# Fitting a minibinder to a DUF4625 domain

The starting design was a 79-residue minibinder that rested its first helix and part of its sheet against the strands and loops of a DUF4625 domain-containing protein from a Flavobacteriales bacterium.

Target sequence: MRSANARFAIALLIGLAAFSCKKETDPRVPPSMSFKTGAGYTSSNDPVGPQDTLLIGVVIDRTEDPLTALNVSVAYDGGSSSTVHNEDLSGDHVEYDQQVITRDQSGSEKWIFSVIDRDGNITSRDLTLTVQ

Starting binder: SEEEDKKLEEEIKEVQKELFKLGYVYHYGGKIRKISFKDGKFELYEVDENGQEEIKEITREEAKEVLEIYKEILKKALQ

Modelled complex:
């Protein structure tokens, strides 16, 4: 599944039910997270212009365990990711909007949103912007 | 003891959260790893370099070893 995310240090809890659980007596359910899709939000891997101002929003909901933290990272041109934003979370429903100003150069920008619950389960979602 | 295990779990969760916020959790030894304590036992979640996921039961001693690795990574990240 999402094998591209297996190489990132922060974002490798697969957003599917924890398959391959050899002992199925205690299933793991990571947090829910999705991109906002309304007017004004970027939510797909479409091409973008240089120095475009975009908004990527996420909606995060608790499943079984309380939410504890959010990390937002970016990786350029297939390189290593760097944290742009992190914050402690509380409550059962969180929305976060990330302003993105694309680089003044062609290439790719992979924006990675990750949330961790109190039990250490992680959900990650990413978008890759192609700057042309 | 169960009380010792709960305290160990709390410490692991705190260090995991701090590493997560810095982007460091889950990438040592060539694998993604995290630990939780559920129903009286420790569990290790791993994702190997091929994206294969595995959850397995580990001992308290194994969990302590991972915690010490986490602490060392966190210490270096904060320098």
């Amino acid at each position: 599944m999402r094998s591209a995310n297996a190489r990132f240090a922060i974002a490798l809890l697969i957003g599917l039910a924890a398959f391959s659980c050899k002992k199925e007596t205690d299933p793991r359910v990571p947090p829910s997270m999705s991109f906002k899709t309304g007017a004004g939000y970027t939510s797909s891997n479409d091409p973008v212009g240089p120095q475009d101002t975009l908004l990527i929003g996420v909606v995060i909901d608790r499943t079984e365990d309380p939410l504890t933290a959010l990390n937002v990272s970016v990786a350029y041109d297939g390189g290593s990711s760097s944290t742009v934003h992190n914050e402690d979370l509380s409550g059962d429903h969180v929305e976060y909007d990330q302003q993105v100003i694309t680089r003044d150069q062609s290439g790719s920008e992979k924006w990675i949103f990750s949330v961790i619950d109190r039990d250490g389960n992680i959900t990650s979602r990413d978008l890759t912007l192609t700057v042309q | 003891s169960e009380e010792e295990d709960k305290k160990l779990e709390e410490e692991i969760k705190e260090v995991q959260k701090e590493l997560f916020k810095l982007g460091y959790v889950y990438h040592y030894g060539g694998k993604i790893r995290k630990i939780s304590f559920k129903d009286g036992k420790f569990e290790l979640y791993e994702v190997d370099e091929n994206g294969q996921e595995e959850i397995k039961e580990i001992t308290r001693e194994e969990a302590k070893e991972v915690l010490e690795i986490y602490k060392e990574i966190l210490k270096k990240a904060l320098q």

All structures and binding outcomes here were predicted by computer, not measured.

On the binder's first helix, F20 lay in a largely hydrophobic patch formed by target A69, L70, N71, S114, V115, I116 and I122. Binder K17 and K21 made salt bridges with target D88, and binder K13 with target D119. From the binder's sheet, K34 met target G120 and N121, K38 paired with target D119, and E43 with target R28.

Each round tested one or more replacements on the working design, meaning the best binder up to that point.

## The first helix and the neighbouring strand

With R33Q, the binder was predicted to hold the target about as tightly as the starting design, which stayed in place. Neither arginine nor glutamine made steady target contact from this first-strand position, so the charge seemed dispensable, although the pose shifted.

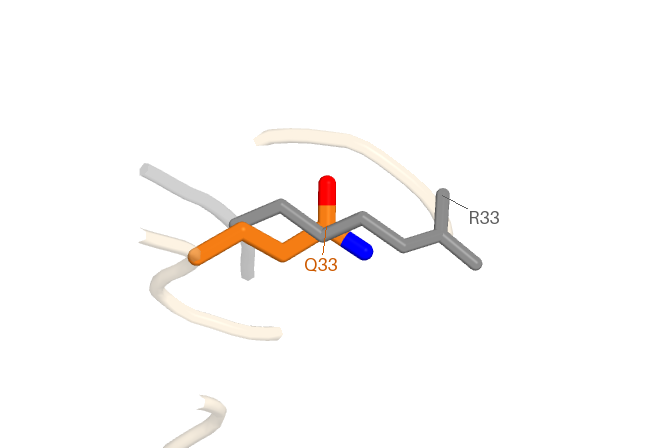
R33Q, with no target residue near enough to draw; close-ups show the old side chain in gray, the new one in orange and target residues in blue. The close-ups each come from a single predicted structure, whose polar contacts are dashed; some don't hold up in repeat predictions, and the text doesn't count them.

The Q16H variant performed better against the target in the prediction and became the working design. Glutamine had grazed target I116 and G120; in a shifted pose, histidine also brushed target I122. Its flat ring may have suited this nonpolar surface, though the contacts were light.

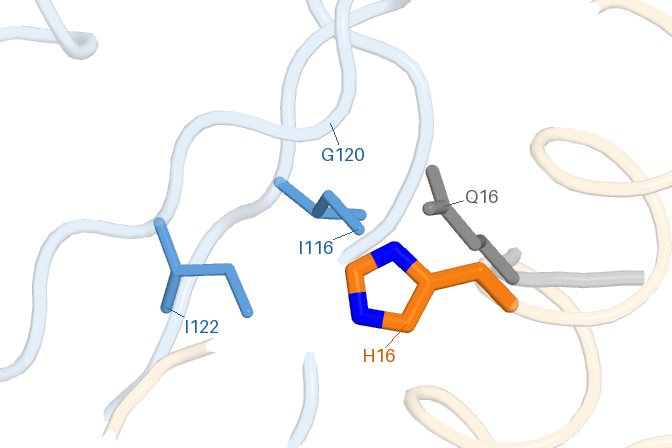
Q16H beside target I116, G120 and I122.

Carrying F20M/K21T/G23H, the binder was expected to bind far less readily, and the set was dropped. The variant could not be placed reliably on the target. It gave up both the ring in the hydrophobic patch and a lysine paired with target D88, while adding bulk near target N71 and T83. Any of these could have hurt.

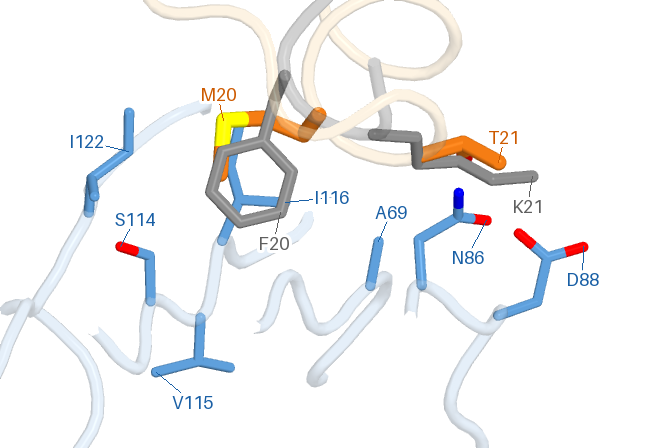
F20M and K21T laid onto the earlier pose, with target A69, N86, D88, S114, V115, I116 and I122.

With K13N/G40V/F42Y, predicted binding was looser, and the working design stood. Binder K13's salt bridge to target D119 gave way to a faint asparagine contact with target R118. The pose shifted, and binder K34 also lost its bonds to target D119. Losing these charge pairs is a plausible cause, though binder positions 40 and 42, without steady target contact, could have acted through the fold.

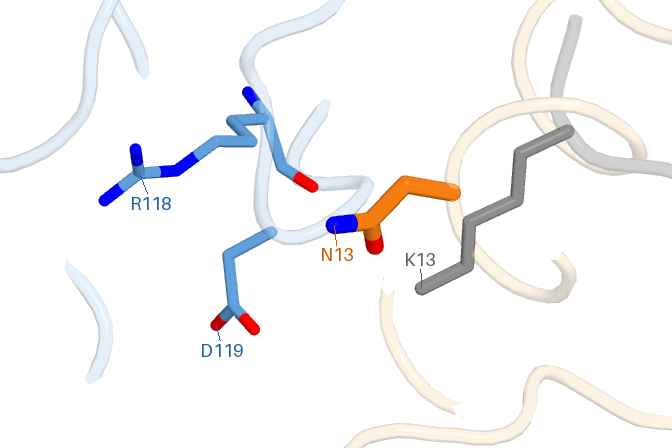
K13N near target R118 and D119.

## Around the target's R28 loop

Against the target, L22F/E53F/I55V was predicted to perform far worse than the working design and was discarded. Binder L22 had skimmed target N71 and T83, binder E53 had sat near the like-charged target D26, and binder I55 had grazed target R28. No dependable pose emerged, and those modest contacts do not explain so large a loss.

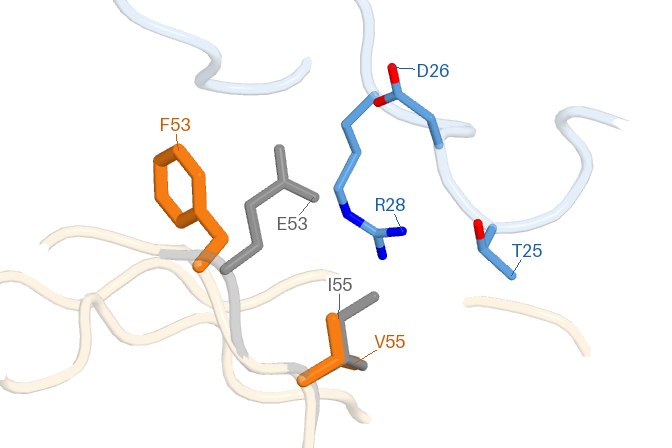
E53F and I55V laid onto the earlier pose, with target T25, D26 and R28.

After K38M, the binder was expected to bind about as before, so lysine stayed. Methionine removed a positive charge near target R28 and settled against target P27, while binder K34 lost its packing with target G120. The gains and losses may have cancelled.

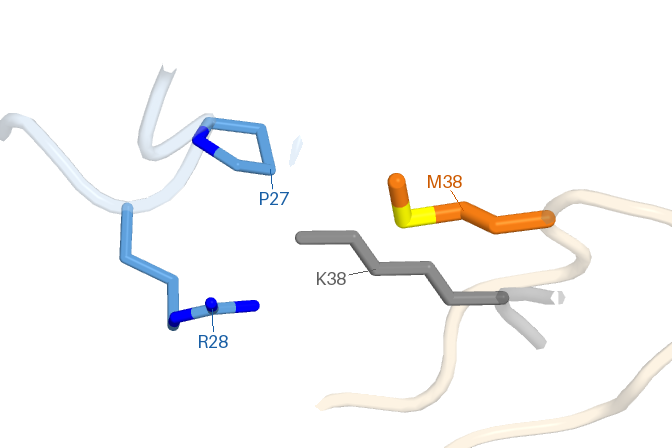
K38M beside target P27 and R28.

For F20I/K34L/Y45D, modelled binding was far looser, and none of the replacements was kept. Binder F20 had filled the hydrophobic patch, binder K34 had bonded to target D119 and N121, and binder Y45 had leaned on target R28. The variant had no trustworthy pose, perhaps because it lost aromatic packing and polar bonds together.

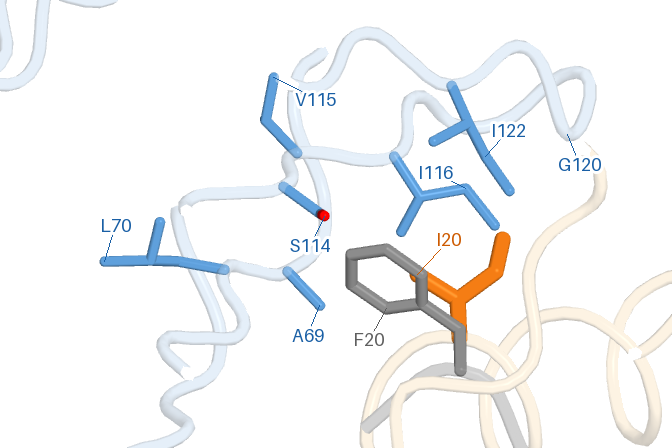
F20I laid onto the earlier pose, with target A69, L70, S114, V115, I116, G120 and I122.

The E43M variant fared worse than the working design in the prediction and was set aside. Glutamate had formed a salt bridge with target R28, whereas neutral methionine found no lasting partner. Binder K34 also lost its hydrogen bond to the backbone of target D119. In this pose, the acid probably helped hold the sheet against the target.

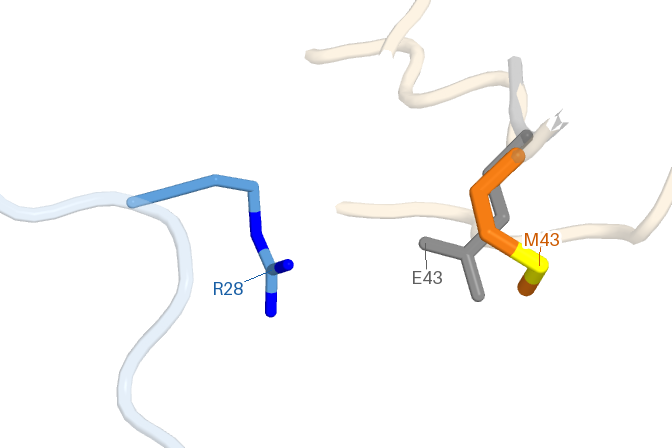
E43M with target R28.

## The helix end and the hydrophobic patch

Given L22N alone, the binder was predicted to bind far less readily, so leucine remained. Its light contacts with target N71 and T83 vanished, along with binder K21's backbone hydrogen bond to target N71 and binder K13's salt bridge to target D119. Leucine's shape and nonpolar character may have seated the helix, a role its own target contacts would understate.

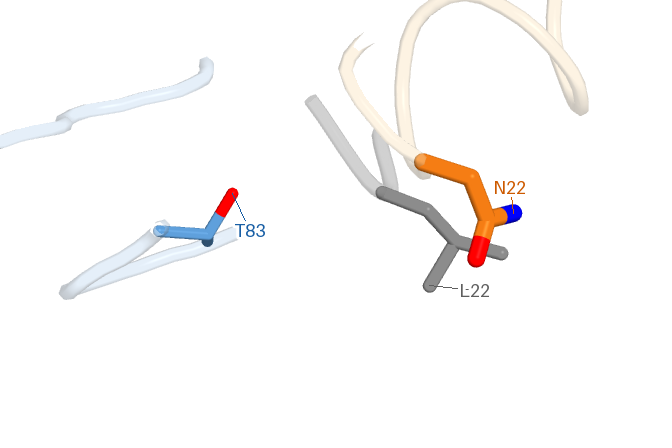
L22N near target T83.

With L22V/E53Q/I55K, computed binding was far looser, and the set was rejected. There was no reliable pose to inspect. Valine shortened binder residue 22 and favors helices less than leucine, while the new lysine could have put a positive charge near target R28. Their effects could not be separated from that of E53Q.

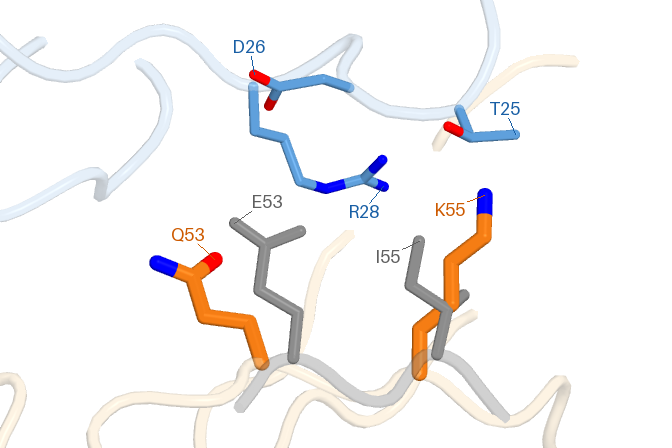
E53Q and I55K laid onto the earlier pose, with target T25, D26 and R28.

The K17H/K34E/I55F variant was predicted to perform far worse than the working design and went no further. Binder K17 and K34 had paired with target D88 and D119, respectively, and binder I55 had brushed target R28. Glutamate facing target D119 could be repulsive, but with simultaneous changes and no credible pose, that remained a guess.

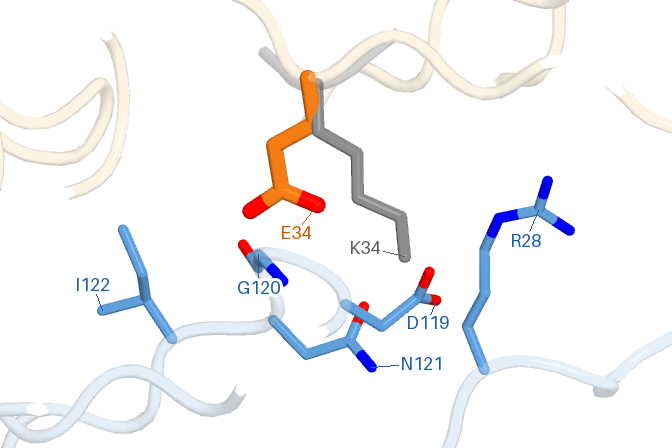
K34E laid onto the earlier pose, with target R28, D119, G120, N121 and I122.

Bearing F20I/L22F/I55L, the binder was expected to engage far less readily, leaving the working design unchanged. Its placement was again uncertain. All the new side chains were hydrophobic, which suggests that shape mattered too: isoleucine may not span the target patch as binder F20 did, and a ring at binder position 22 may crowd its surroundings.

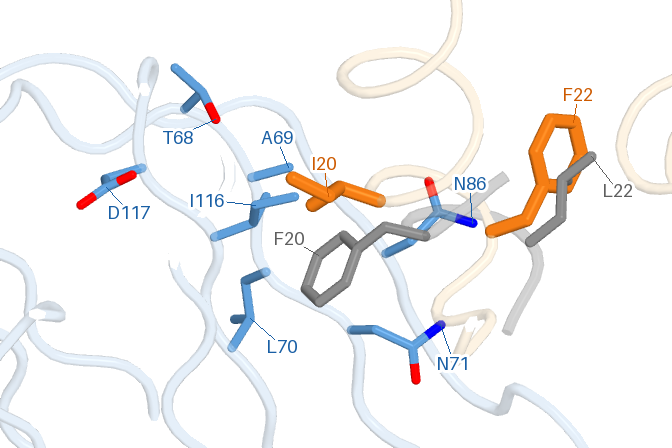
F20I and L22F laid onto the earlier pose, with target T68, A69, L70, N71, N86, I116 and D117.

With K17I/E18K/D39N, predicted binding was tighter, and all three replacements entered the working design. Binder K17 had lain against target T68 and A69 and paired with target D88. In a shifted pose, isoleucine instead nestled against target I116, R118 and G120, while binder K21 gained a hydrogen bond to target T68. Binder position 18 still made no steady contact, and binder N39 only grazed target K22 and T25. Nonpolar packing may have repaid the lost salt bridge, but K17I was not tested alone.

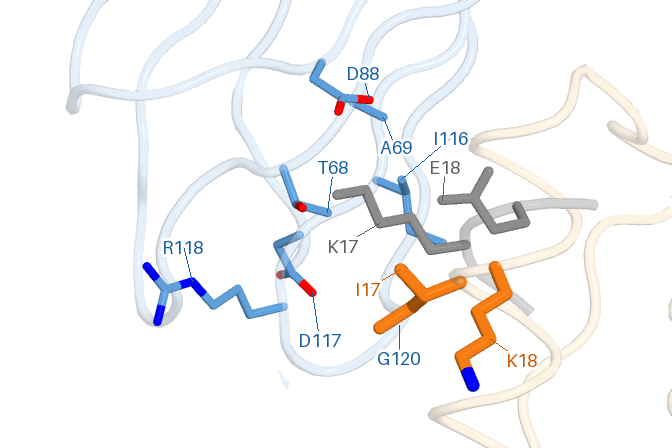
K17I and E18K with target T68, A69, D88, I116, D117, R118 and G120.

Against the target, K21S performed far worse in the prediction and was not kept. Lysine had hydrogen-bonded to target T68 and stretched along target T68, A69 and D88. Serine made only a backbone hydrogen bond with target N86. It was probably too short to cover that surface, and it offered no charge to complement the nearby acid.

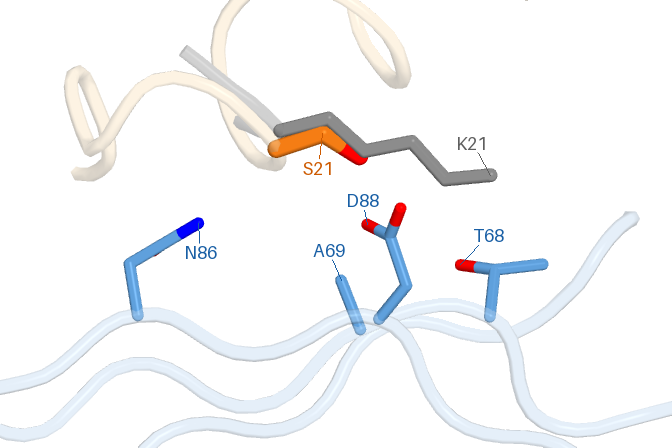
K21S with target T68, A69, N86 and D88.

## The sheet and the rim of the interface

After K38D/K56R/V66F, the binder was predicted to bind more readily, and the set was carried forward. None of the new side chains made steady target contact, though binder E49 gained a backbone hydrogen bond with target K110. Aspartate removed a like charge near target R28, but K38M had done so without benefit. The contacts leave this gain largely unexplained.

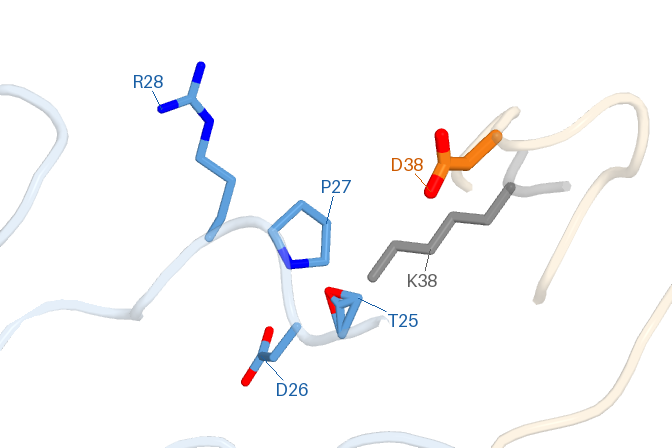
K38D near target T25, D26, P27 and R28.

With Y45W, modelled binding tightened, and tryptophan joined the working design. Tyrosine by then had no steady target contact; the larger ring just reached target I122, and binder K21 gained a backbone hydrogen bond with target N86. The added bulk may have helped settle the sheet beside the hydrophobic patch.

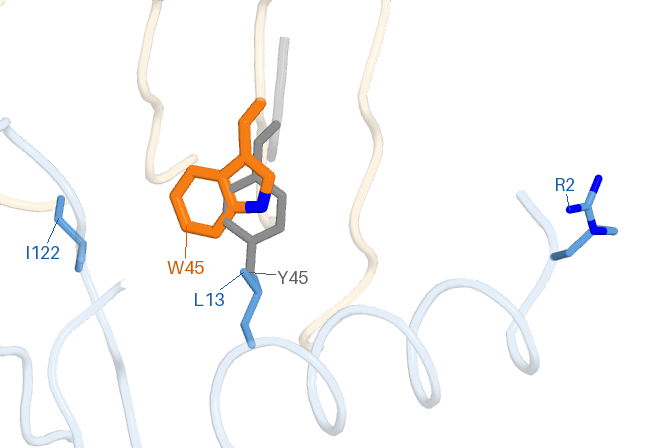
Y45W with target R2, L13 and I122.

The E9D/G23Q/R33K variant was computed to perform far worse than the working design and was dropped. The shorter acid lost binder E9's salt bridge to target R28, and lysine lost binder R33's light touch on target I122. Glutamine lay against target T83 and hydrogen-bonded to it, where glycine had made a backbone bond. However, the pose shifted and binder K21 lost its hold on target T68 and D88, which may have outweighed any local gain.

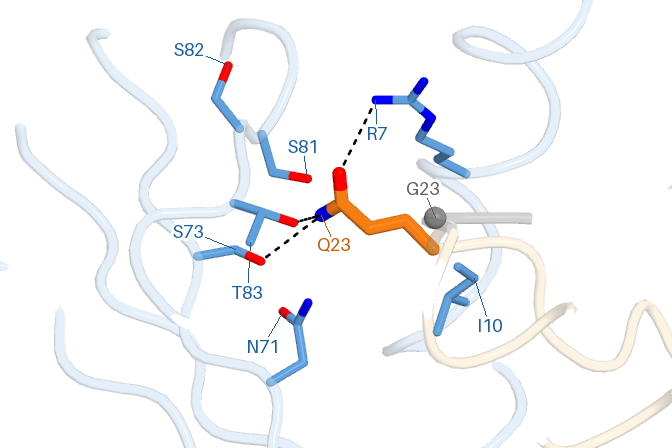
G23Q, with the old binder laid onto the new pose, near target R7, I10, N71, S73, S81, S82 and T83.

Carrying H16T/I17K/D38K, the binder was expected to bind less readily, and the working design was retained. Threonine grazed target I116, whereas histidine no longer had a steady contact. Binder K17 kept contact with target I116 and R118 and bonded to the latter's backbone, but lacked isoleucine's packing with target G120. Binder residue 38 exchanged a faint contact with target R28 for one with target D26. As the pose shifted, binder K21 again left target T68 and D88, a possible cause of the loss.

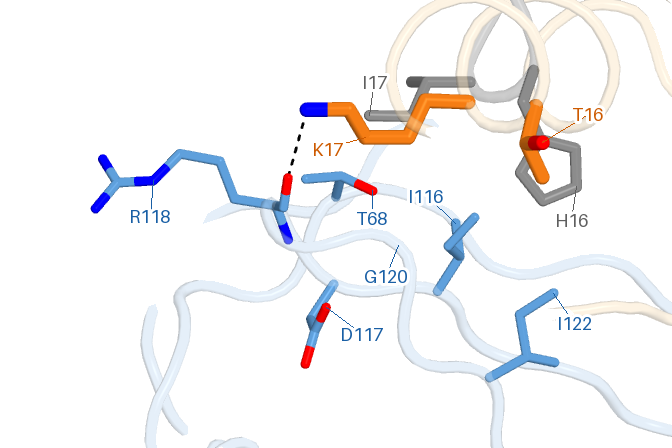
I17K and H16T with target T68, I116, D117, R118, G120 and I122.

## What this target wants from a binder

The best design overall carried Q16H/K17I/E18K/K38D/D39N/Y45W/K56R/V66F. It was predicted to bind far better than the start, with a confidently modelled interface.

Final binder: SEEEDKKLEEEIKEVHIKLFKLGYVYHYGGKIRKISFDNGKFELWEVDENGQEEIREITREEAKEFLEIYKEILKKALQ

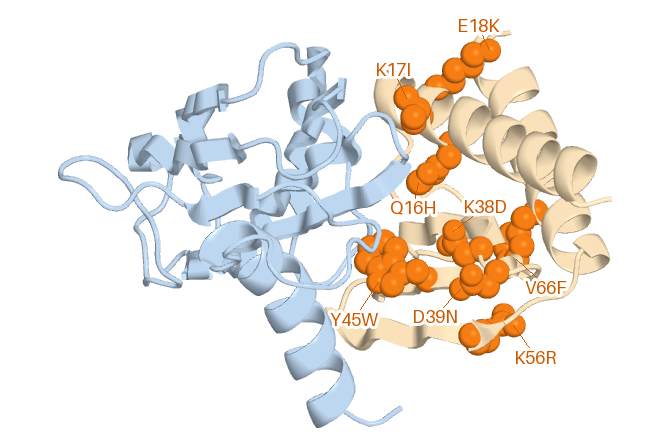
The final complex, with the target in pale blue, the binder in pale orange and side chains that differ from the start as orange spheres.

The predictions favor a helix that places phenylalanine at binder position 20 in the hydrophobic patch, with isoleucine at 17 alongside it against target I116. They favor a long lysine at binder position 21, reaching target T68 and D88, and leucine at 22 despite its scant contact. Single replacements support the choices at 21 and 22; the evidence at 17 and 20 comes from combined changes.

Around that center, the favored binder has lysines at 13 and 34 facing target D119, and an acid within reach of target R28, supplied by binder E43 early on and binder E9 in the final pose. Histidine at binder position 16 and tryptophan at 45 each improved predicted binding on their own, with only light contacts.

The predictions argue against shortening binder K21, making binder L22 polar, or removing the charged partners of target D119 and R28. They also suggest caution in trading binder F20 for another hydrophobic residue or enlarging binder G23, since every variant that included such a change fared far worse.